# Mutations in a minibinder against a bacterial histidine kinase

Target, a bacterial histidine kinase (possibly a single domain): MPAEAGIAAQRAGLQSLIDEEESRLEAPGFTGDNLLAEPHRPLTPETMRLLSGLLAELYANIAKHAAPHAWYAVTISFDRRHVIISASDVLKDEAVRHGLGSGLKRYRTVIESMSGTFDITDDSDNWNANITIPLSVTRR

Starting minibinder: KLRLDLKAFAKNGDDDDADEIIEALKLNFRPRSKDRQRIFEIFLRFFENFIGHHGHDDDDDDDDDVELLLSFYDAFQNKIQRRLQ

Backbone model:
């Protein structure tokens, strides 16, 4: 069915982007993994663009503050009405923790304007981002 | 098999069912490499969060929980299968 072919292509595109970001992080010595679920239905081009940009920014932030010998993890999952993104890493030291950078601030503004959620937490030695993006909130 | 057990858990599982699922996951996906261990830990962390949200007395949308858990499990299983090769 055309819808299933589109979903598979979208998953493949997101996986390729994630693999490329991880490959870039390997050169400076960061190691991580991902799990990407398949969407239950086709994502809009707007959502695909938002996800792609958000992921690039999340990986850039991991490069900025992750400990070089720890693992980072990125997951993307779907329920019927949301994309659910998590990113986590082990912070390299407690001396310097940047808050939300200008790139992530922009994404938080956009996502929250769509009634999504965007939470960053610094727990002890860990940085965690937990983000939800509504799939059907935007009207034309 | 384990996928069917996860589906049943998402619909109507409790804390004892969650412990059985975790043990079954450890038995079926006994990692022998760091790559498999990391992927397994990612799924376990997801499942532990899922248990926390599933155990609330709020109105749950069981179909959403099933779709969320199974699609993520399918991604996990697919990635583990590829690393076996």
């Amino acid at each position: 069915m055309p819808a299933e072919a589109g979903i598979a292509a979208q998953r493949a595109g997101l996986q390729s982007l994630i693999d490329e970001e991880e490959s870039r992080l390997e050169a400076p010595g960061f190691t991580g993994d991902n799990l990407l679920a398949e969407p239950h239905r086709p994502l809009t081009p707007e959502t695909m663009r938002l996800l792609s940009g958000l992921l690039a920014e999340l990986y850039a932030n991991i490069a900025k503050h992750a400990a070089p010998h720890a693992w980072y993890a990125v997951t993307i999952s779907f329920d019927r009405r949301h994309v659910i993104i998590s990113a986590s890493d082990v912070l390299k030291d407690e001396a310097v923790r940047h808050g939300l950078g200008s790139g992530l601030k922009r994404y938080r503004t956009v996502i929250e304007s769509m009634s999504g959620t965007f939470d960053i937490t610094d727990d002890s030695d860990n940085w965690n981002a937990n983000i939800t993006i509504p799939l059907s909130v935007t009207r034309r | 098999k384990l996928r069917l057990d996860l589906k049943a858990f998402a619909k109507n599982g409790d804390d004892d069912d969650a412990d059985e699922i975790i043990e079954a996951l450890k038995l079926n996906f006994r990692p022998r490499s760091k790559d498999r261990q990391r992927i397994f830990e990612i799924f376990l962390r997801f499942f532990e969060n899922f248990i926390g949200h599933h155990g609330h007395d709020d109105d749950d949308d069981d179909d959403d929980d099933v779709e969320l858990l199974l699609s993520f499990y399918d991604a996990f299983q697919n990635k583990i299968q590829r690393r076996l090769q």

Nothing was measured at the bench; all structures and outcomes below are computed predictions.

Trial 1. Leucine in place of Asp61 and valine in place of Leu68 made the starting design a far poorer predicted binder. Binder Leu68, in helix 4, had rested against target Ser77 and Asp79, while Asp61, in a loop, only grazed target Arg80. The variant could not be placed reliably on the target. The shorter valine may have fallen short of the surface, although the two mutations were not separated.

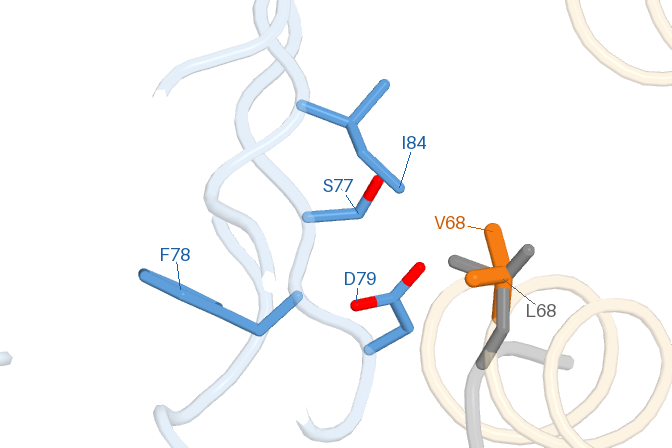
Valine in place of Leu68 near target Ser77, Phe78 and Asp79, with the old side chain gray, the new one orange and target residues blue. Here and below, any dashes link polar atoms that lie close in one sampled model; the text counts only contacts that most of the models share.

Trial 2. With glutamine in place of Arg38, alanine in place of Arg45 and valine in place of Ala75, the modelled interaction became much weaker. In binder helix 3, Arg38 had formed a salt bridge with target Asp33 and lain against target Trp71, and Arg45 had hydrogen-bonded to target Ser88. Binder Ala75 had made only glancing contact. No dependable complex emerged, plausibly because glutamine lacks the charge and alanine the hydrogen-bonding side chain.

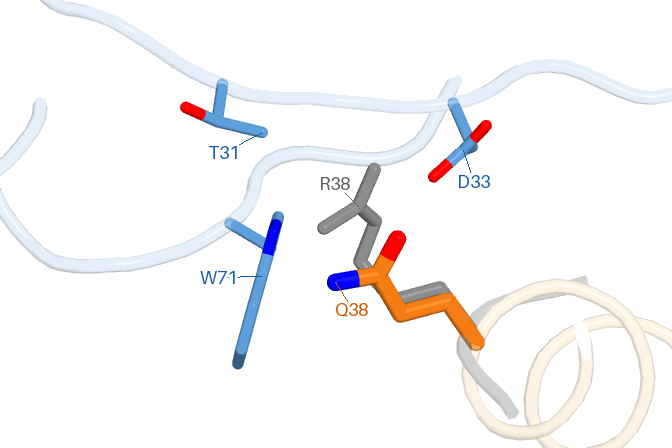
Glutamine in place of Arg38, overlaid on the earlier pose, with target Asp33 and Trp71.

Trial 3. Alanine in place of Glu67 was predicted to strengthen binding. The glutamate, in binder helix 4, had pressed against target loop residues His40 and Arg80 without forming a salt bridge. Alanine still touched His40, and its backbone gained a hydrogen bond to that residue, although binder Arg38 lost its packing on target Asp33. A small side chain probably let the backbone approach while avoiding the cost of burying an unpaired charge. This variant became the best design so far.

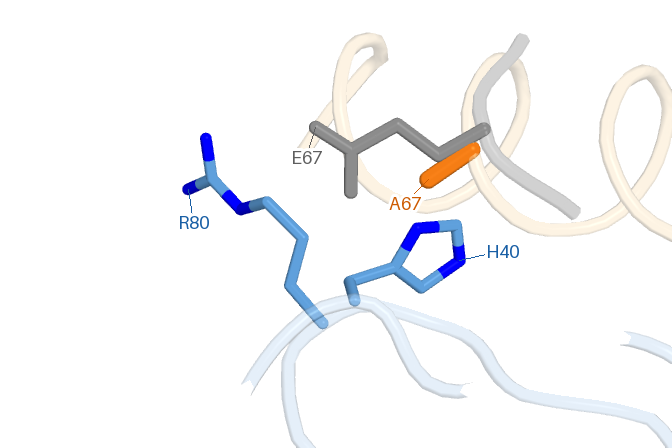
Alanine in place of Glu67, with target His40 and Arg80.

Trial 4. Serine in place of Asp35, together with histidine in place of Lys79, gave a much poorer predicted binder than the best design so far. Neither residue at binder position 35 made lasting contact. Lys79, in binder helix 4, had hydrogen-bonded to both the side chain and backbone of target Asn34. Histidine kept only the contact with target Leu35, which suggested that the long, flexible lysine was better suited to Asn34.

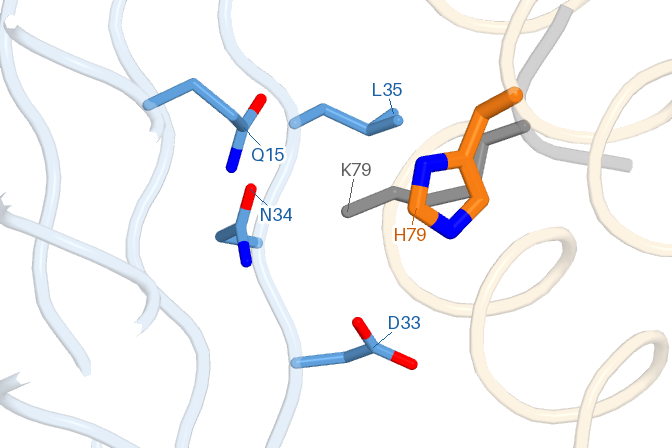
Histidine in place of Lys79, with target Asp33, Asn34 and Leu35.

Trial 5. Leucine in place of Asp61, asparagine in place of Asp64 and tyrosine in place of Leu68 were predicted to weaken binding greatly. In the best design so far, binder Asp61 formed a salt bridge with target Arg80, and binder Asp64 with target Arg80 and Arg81. The variant had neither charge, and its position on the target was uncertain. The bulky tyrosine may also have fitted poorly against target Ser77, Phe78 and Asp79.

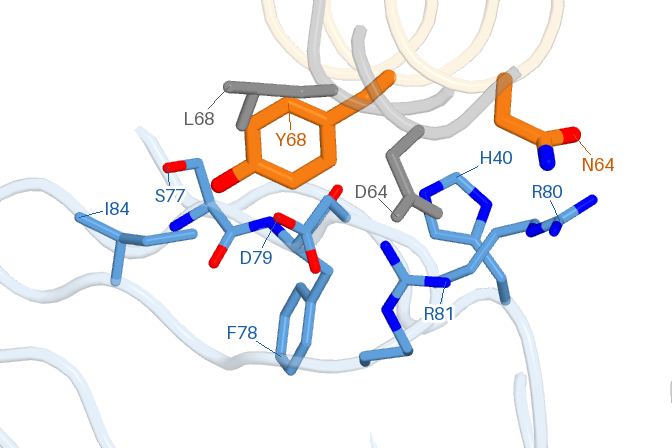
Tyrosine in place of Leu68 and asparagine in place of Asp64, overlaid on the earlier pose, with target residues including Ser77 to Arg81.

Trial 6. The modelled interaction weakened sharply with asparagine in place of Phe46 and histidine in place of Ala67. Binder Phe46 had only brushed target Ser77, whereas Ala67 had held the backbone hydrogen bond to target His40. No reliable binding arrangement was found. Histidine may have been awkward so near His40, or the loss of phenylalanine may have loosened the binder's own packing.

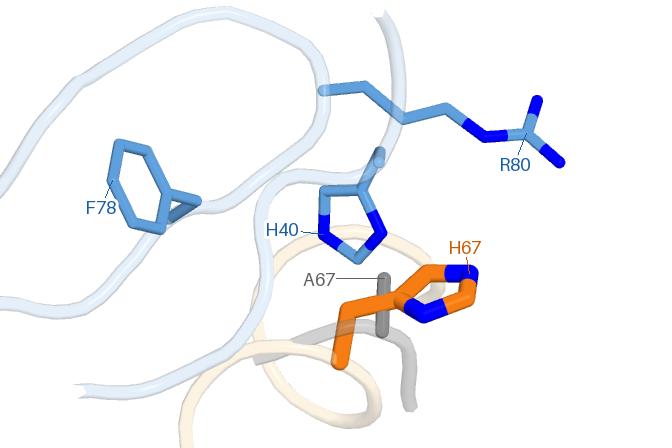
Histidine in place of Ala67, with target His40, Phe78 and Arg80.

Trial 7. Methionine in place of Arg38, asparagine in place of Leu68 and isoleucine in place of Ser71 produced a far poorer predicted binder. Methionine is long like arginine but cannot form its salt bridge with target Asp33, and asparagine put a polar group where leucine had covered target Ser77 to Asp79. Binder Ser71 had sat at the fringe of the interface. With no trustworthy model of the complex, the individual effects stayed unresolved.

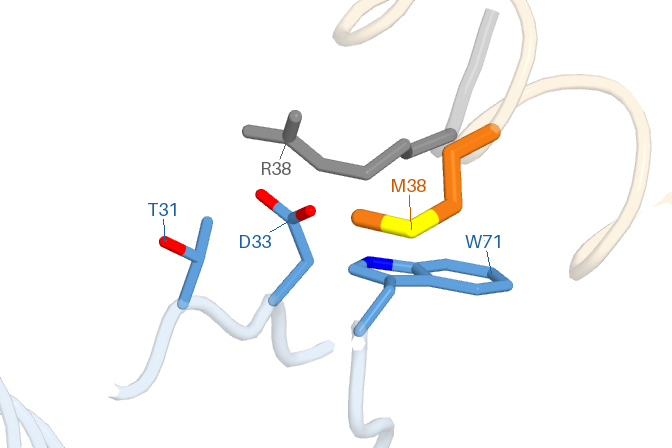
Methionine in place of Arg38, overlaid on the earlier pose, with target Asp33 and Trp71.

Trial 8. Isoleucine in place of both Leu68 and Phe76 was predicted to weaken binding markedly. These helix 4 residues had packed against the target's strands, Leu68 around Ser77 and Phe76 on Leu35. Both positions remained hydrophobic, yet the variant found no well-defined placement. Shape therefore seemed to matter at one or both, since isoleucine branches close to the backbone and lacks the reach of an aromatic ring.

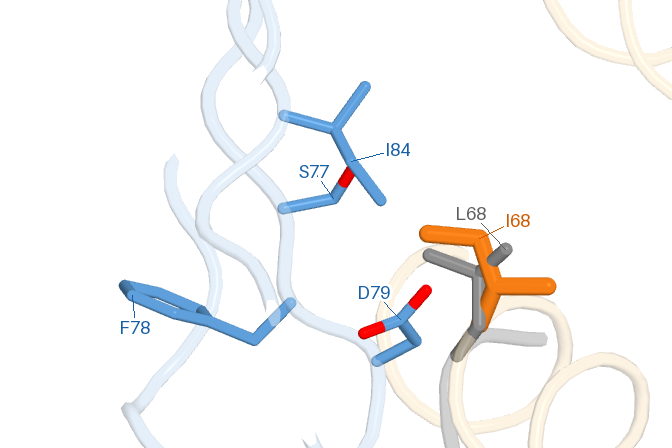
Isoleucine in place of Leu68, with target Ser77, Phe78 and Asp79.

Trial 9. Lysine in place of Leu27, serine in place of Asp35 and asparagine in place of Asp64 gave a better predicted binder. Binder Asp64 had bridged to target Arg80 and Arg81 but also sat close to the like charge of target Asp79. Asparagine gave up those salt bridges and hydrogen-bonded to Asp79 and the Arg80 backbone, a plausible source of the gain, though it was not tested alone. In the binder, Lys27 stayed clear of the target, Ser35 skimmed target Asp33, and Arg38 regained its packing there. All three mutations were carried forward.

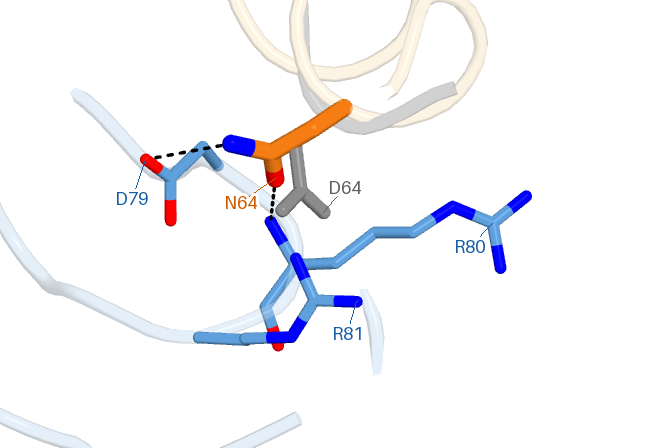
Asparagine in place of Asp64, with target Asp79, Arg80 and Arg81.

Trial 10. With valine in place of Ile42 and histidine in place of Lys79, the modelled interaction became far weaker. Ile42, in binder helix 3, had packed against target Asp33, Leu35, Trp71 and Ala73; the smaller valine met only Thr75. Histidine reached the backbone of target Asn34 but not its side chain, and binder Arg45 lost its hydrogen bond to target Ser88. Valine probably underfilled this largely nonpolar patch, although either mutation could have caused the decline.

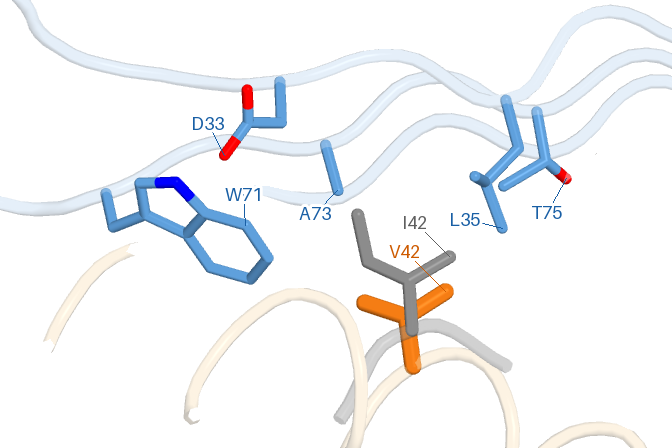
Valine in place of Ile42, with target Asp33, Leu35, Trp71, Ala73 and Thr75.

Trial 11. Serine in place of Lys1 and alanine in place of Leu4 strengthened the modelled interaction. Neither position, at the binder's N-terminus and in helix 1, touched the target consistently before or after. The only interface change was that binder Ala75 stopped packing on target Ala37, so the contacts did not explain the gain. Both mutations joined the best design so far.

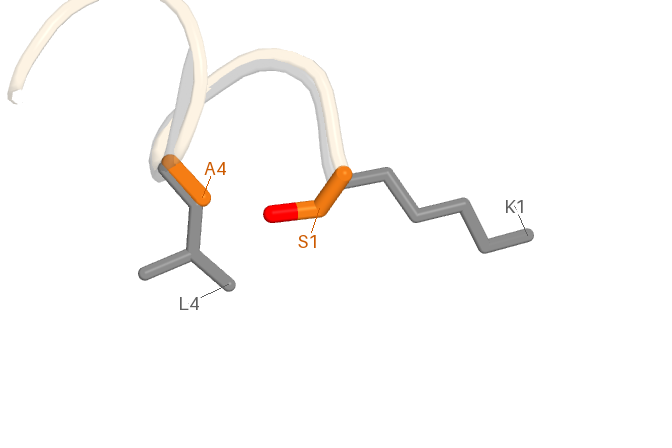
Serine in place of Lys1 and alanine in place of Leu4, with no target residue close enough to draw.

Trial 12. Lysine in place of Arg38, glycine in place of Leu68 and histidine in place of Lys79 made a much poorer predicted binder. The binder shifted, and its Lys38 lay against target Trp71, Ala73 and Ser88 and hydrogen-bonded to Asn128, with no salt bridge to Asp33. Binder His79 bonded to target Asp33 instead of Asn34, glycine left only faint contacts, and binder Ile42 came off its patch. New contacts from binder Ser35 apparently did not compensate.

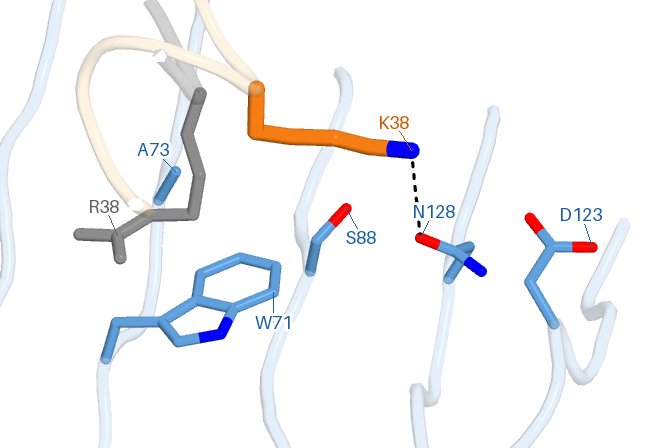
Lysine in place of Arg38, with the previous binder overlaid on the new pose, near target Trp71, Ala73, Ser88 and Asn128.

Trial 13. Lysine in place of Arg38, on its own, was predicted to weaken binding severely. Although the positive charge was kept, the variant could not be positioned with any certainty. The likely explanation was that arginine's flat guanidinium group can pair with target Asp33 while lying against target Trp71, a double role that lysine's amine fills poorly.

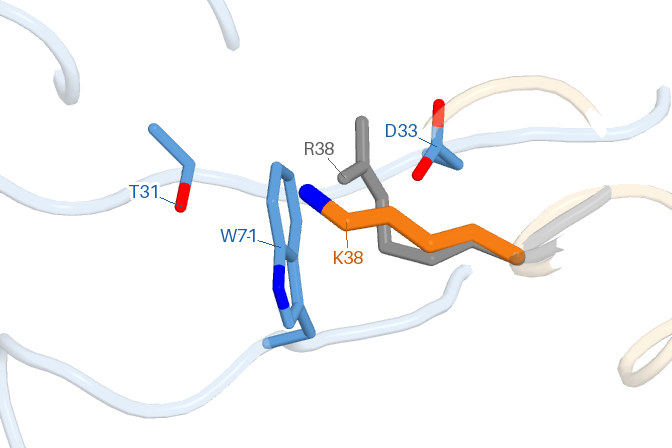
Lysine in place of Arg38, overlaid on the earlier pose, with target Asp33 and Trp71.

Trial 14. A far weaker modelled interaction followed from isoleucine in place of Arg38, glutamate in place of Phe43 and tyrosine in place of Arg45. Both binder arginines, the partners of target Asp33 and Ser88, were gone, and no credible complex was obtained. Binder Phe43 had made only marginal contact with target Leu35, but a charge beside that nonpolar residue may have added to the cost.

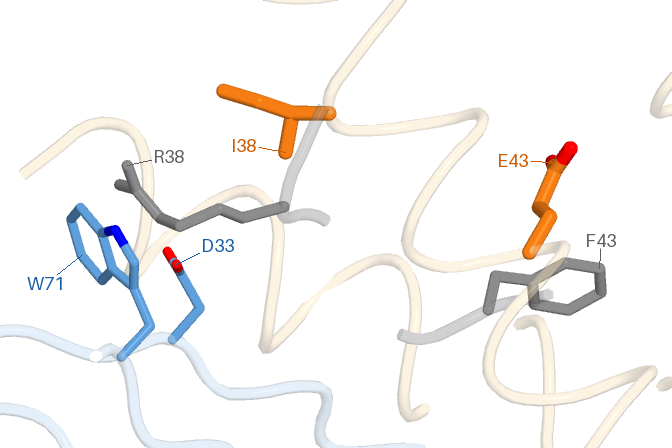
Isoleucine in place of Arg38 and glutamate in place of Phe43, overlaid on the earlier pose, with target Asp33 and Trp71.

Trial 15. Isoleucine in place of Arg38 and histidine in place of Ala67 yielded a poorer predicted binder. In a shifted complex, the isoleucine rested on target Trp71 and Ala73, and the histidine touched target His40 but hydrogen-bonded to the Pro39 backbone instead. Binder Ser35 gained contacts while Ile42 lost its own. Nonpolar packing at position 38 thus seemed able to support another arrangement, though a less favorable one.

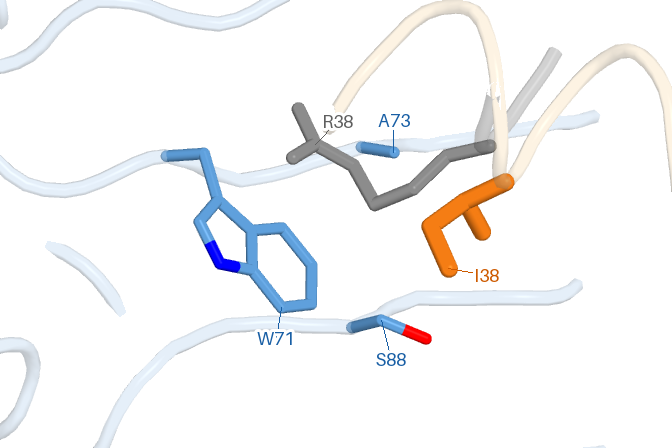
Isoleucine in place of Arg38, with the previous binder overlaid on the new pose, near target Trp71, Ala73 and Ser88.

Trial 16. Leucine in place of Arg36, lysine in place of Arg38 and histidine in place of Lys79 were predicted to weaken binding. Binder position 36, previously uninvolved, now packed on target Asp33, to which His79 also hydrogen-bonded. Lys38 again lay by target Trp71, Ala73 and Ser88. These contacts probably could not offset the loss of the Arg38 salt bridge, the bonds to target Asn34 and the packing of binder Ile42.

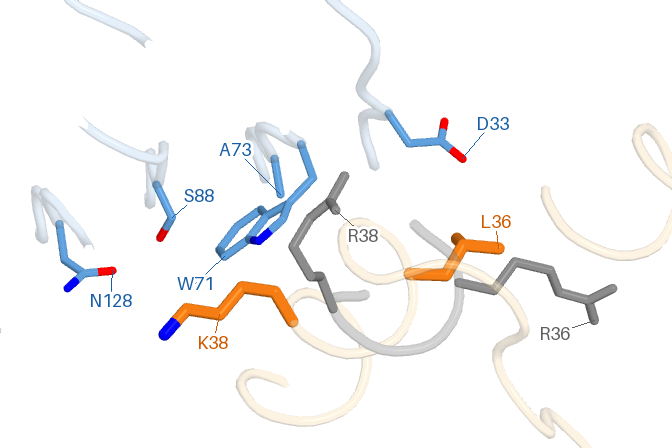
Lysine in place of Arg38 and leucine in place of Arg36, with the previous binder overlaid on the new pose, near target Asp33, Trp71 and Ala73.

Trial 17. The modelled interaction weakened with leucine in place of Arg36, valine in place of Ile42 and glutamine in place of Phe46. As the binder shifted, Leu36 met target Asp33, Val42 moved to target Thr75 and Ser86, and Gln46 hydrogen-bonded to target Ser77 and the Phe78 backbone. Binder Arg38 and Arg45, though unmutated, lost their links to target Asp33 and Ser88. The new hydrogen bonds appeared to be worth less than the contacts given up.

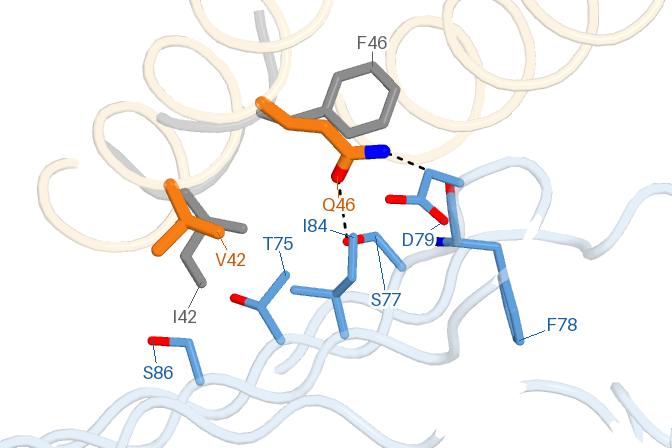
Valine in place of Ile42 and glutamine in place of Phe46, with the previous binder overlaid on the new pose, near target Thr75, Ser77, Phe78 and Ser86.

Trial 18. Valine in place of Ile39, tyrosine in place of Phe43 and alanine in place of Leu68 resulted in a much poorer predicted binder. Binder Ile39 had leaned on target Asp33, Leu68 had covered target Ser77 and Asp79, and Phe43 had lightly touched target Leu35. The complex was too uncertain to interpret, but shortening two packing side chains may have left gaps at the interface.

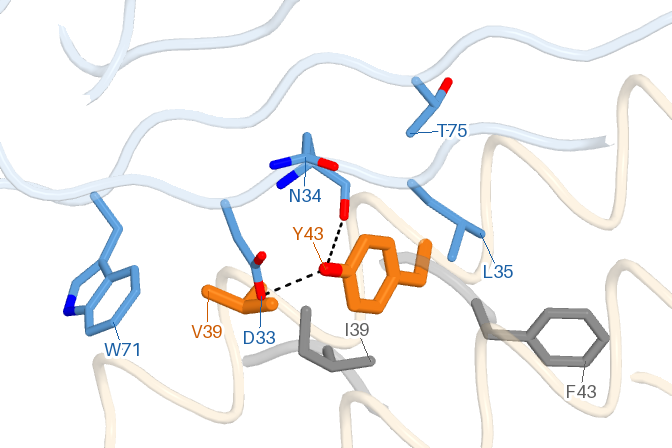
Tyrosine in place of Phe43 and valine in place of Ile39, with target Asp33, Asn34 and Leu35.

Trial 19. Arginine in place of Lys11 left predicted binding essentially unchanged. This position in binder helix 1 kept its charge and made no lasting target contact with either residue. Elsewhere, binder Asp63 came to touch target Arg80, without evident benefit. The mutation was not kept.

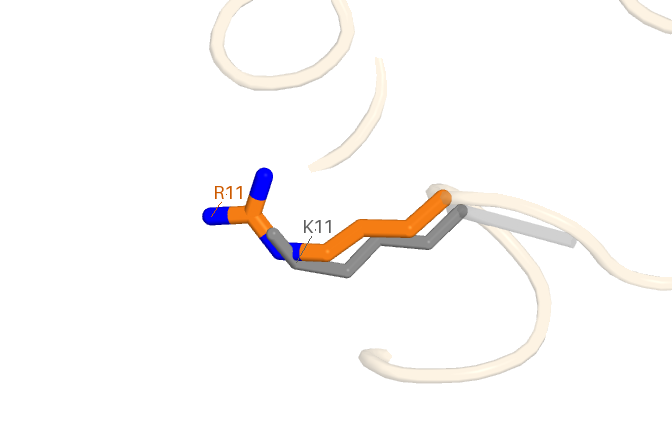
Arginine in place of Lys11, with no target residue close enough to draw.

The best design overall came from trial 11 and carried Ser1, Ala4, Lys27, Ser35, Asn64 and Ala67. It was a far better predicted binder than the starting design, and its interface was modelled with confidence.

Final minibinder: SLRADLKAFAKNGDDDDADEIIEALKKNFRPRSKSRQRIFEIFLRFFENFIGHHGHDDDDDDDNDVALLLSFYDAFQNKIQRRLQ

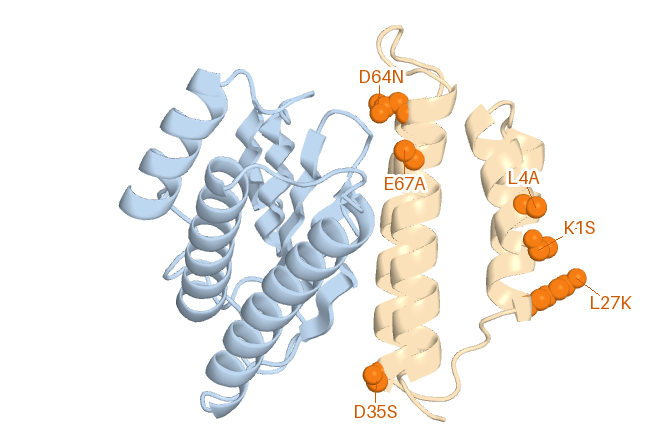
The whole final complex, with the target pale blue, the binder pale orange and side chains that differ from the start as orange spheres.

The predictions favored a binder that laid helices 3 and 4 across the target's strands and neighboring loops. The clearest preference was for arginine at binder position 38, pairing with target Asp33 and lying against Trp71; even lysine was a poor substitute. Binder Ile39, Ile42, Leu68, Phe72 and Phe76 supplied nonpolar packing around target Asp33, Leu35, Ala73, Thr75 and Ser77. Around them, binder Lys79 bonded to target Asn34, Arg45 to Ser88, Arg83 to Asp33 and Asp61 to Arg81. Near target His40 and Asp79, the predictions favored small or neutral side chains over acidic ones: alanine at binder position 67 and, less certainly, asparagine at 64.

Changes to avoid, on these predictions, included replacing binder Arg38, shortening Ile42, reshaping Leu68 and putting histidine at 67 or 79, although all but the first were tested only alongside other mutations. Added contacts brought no net gain in predicted binding when they came with the loss of the Arg38 salt bridge or the Ile42 packing.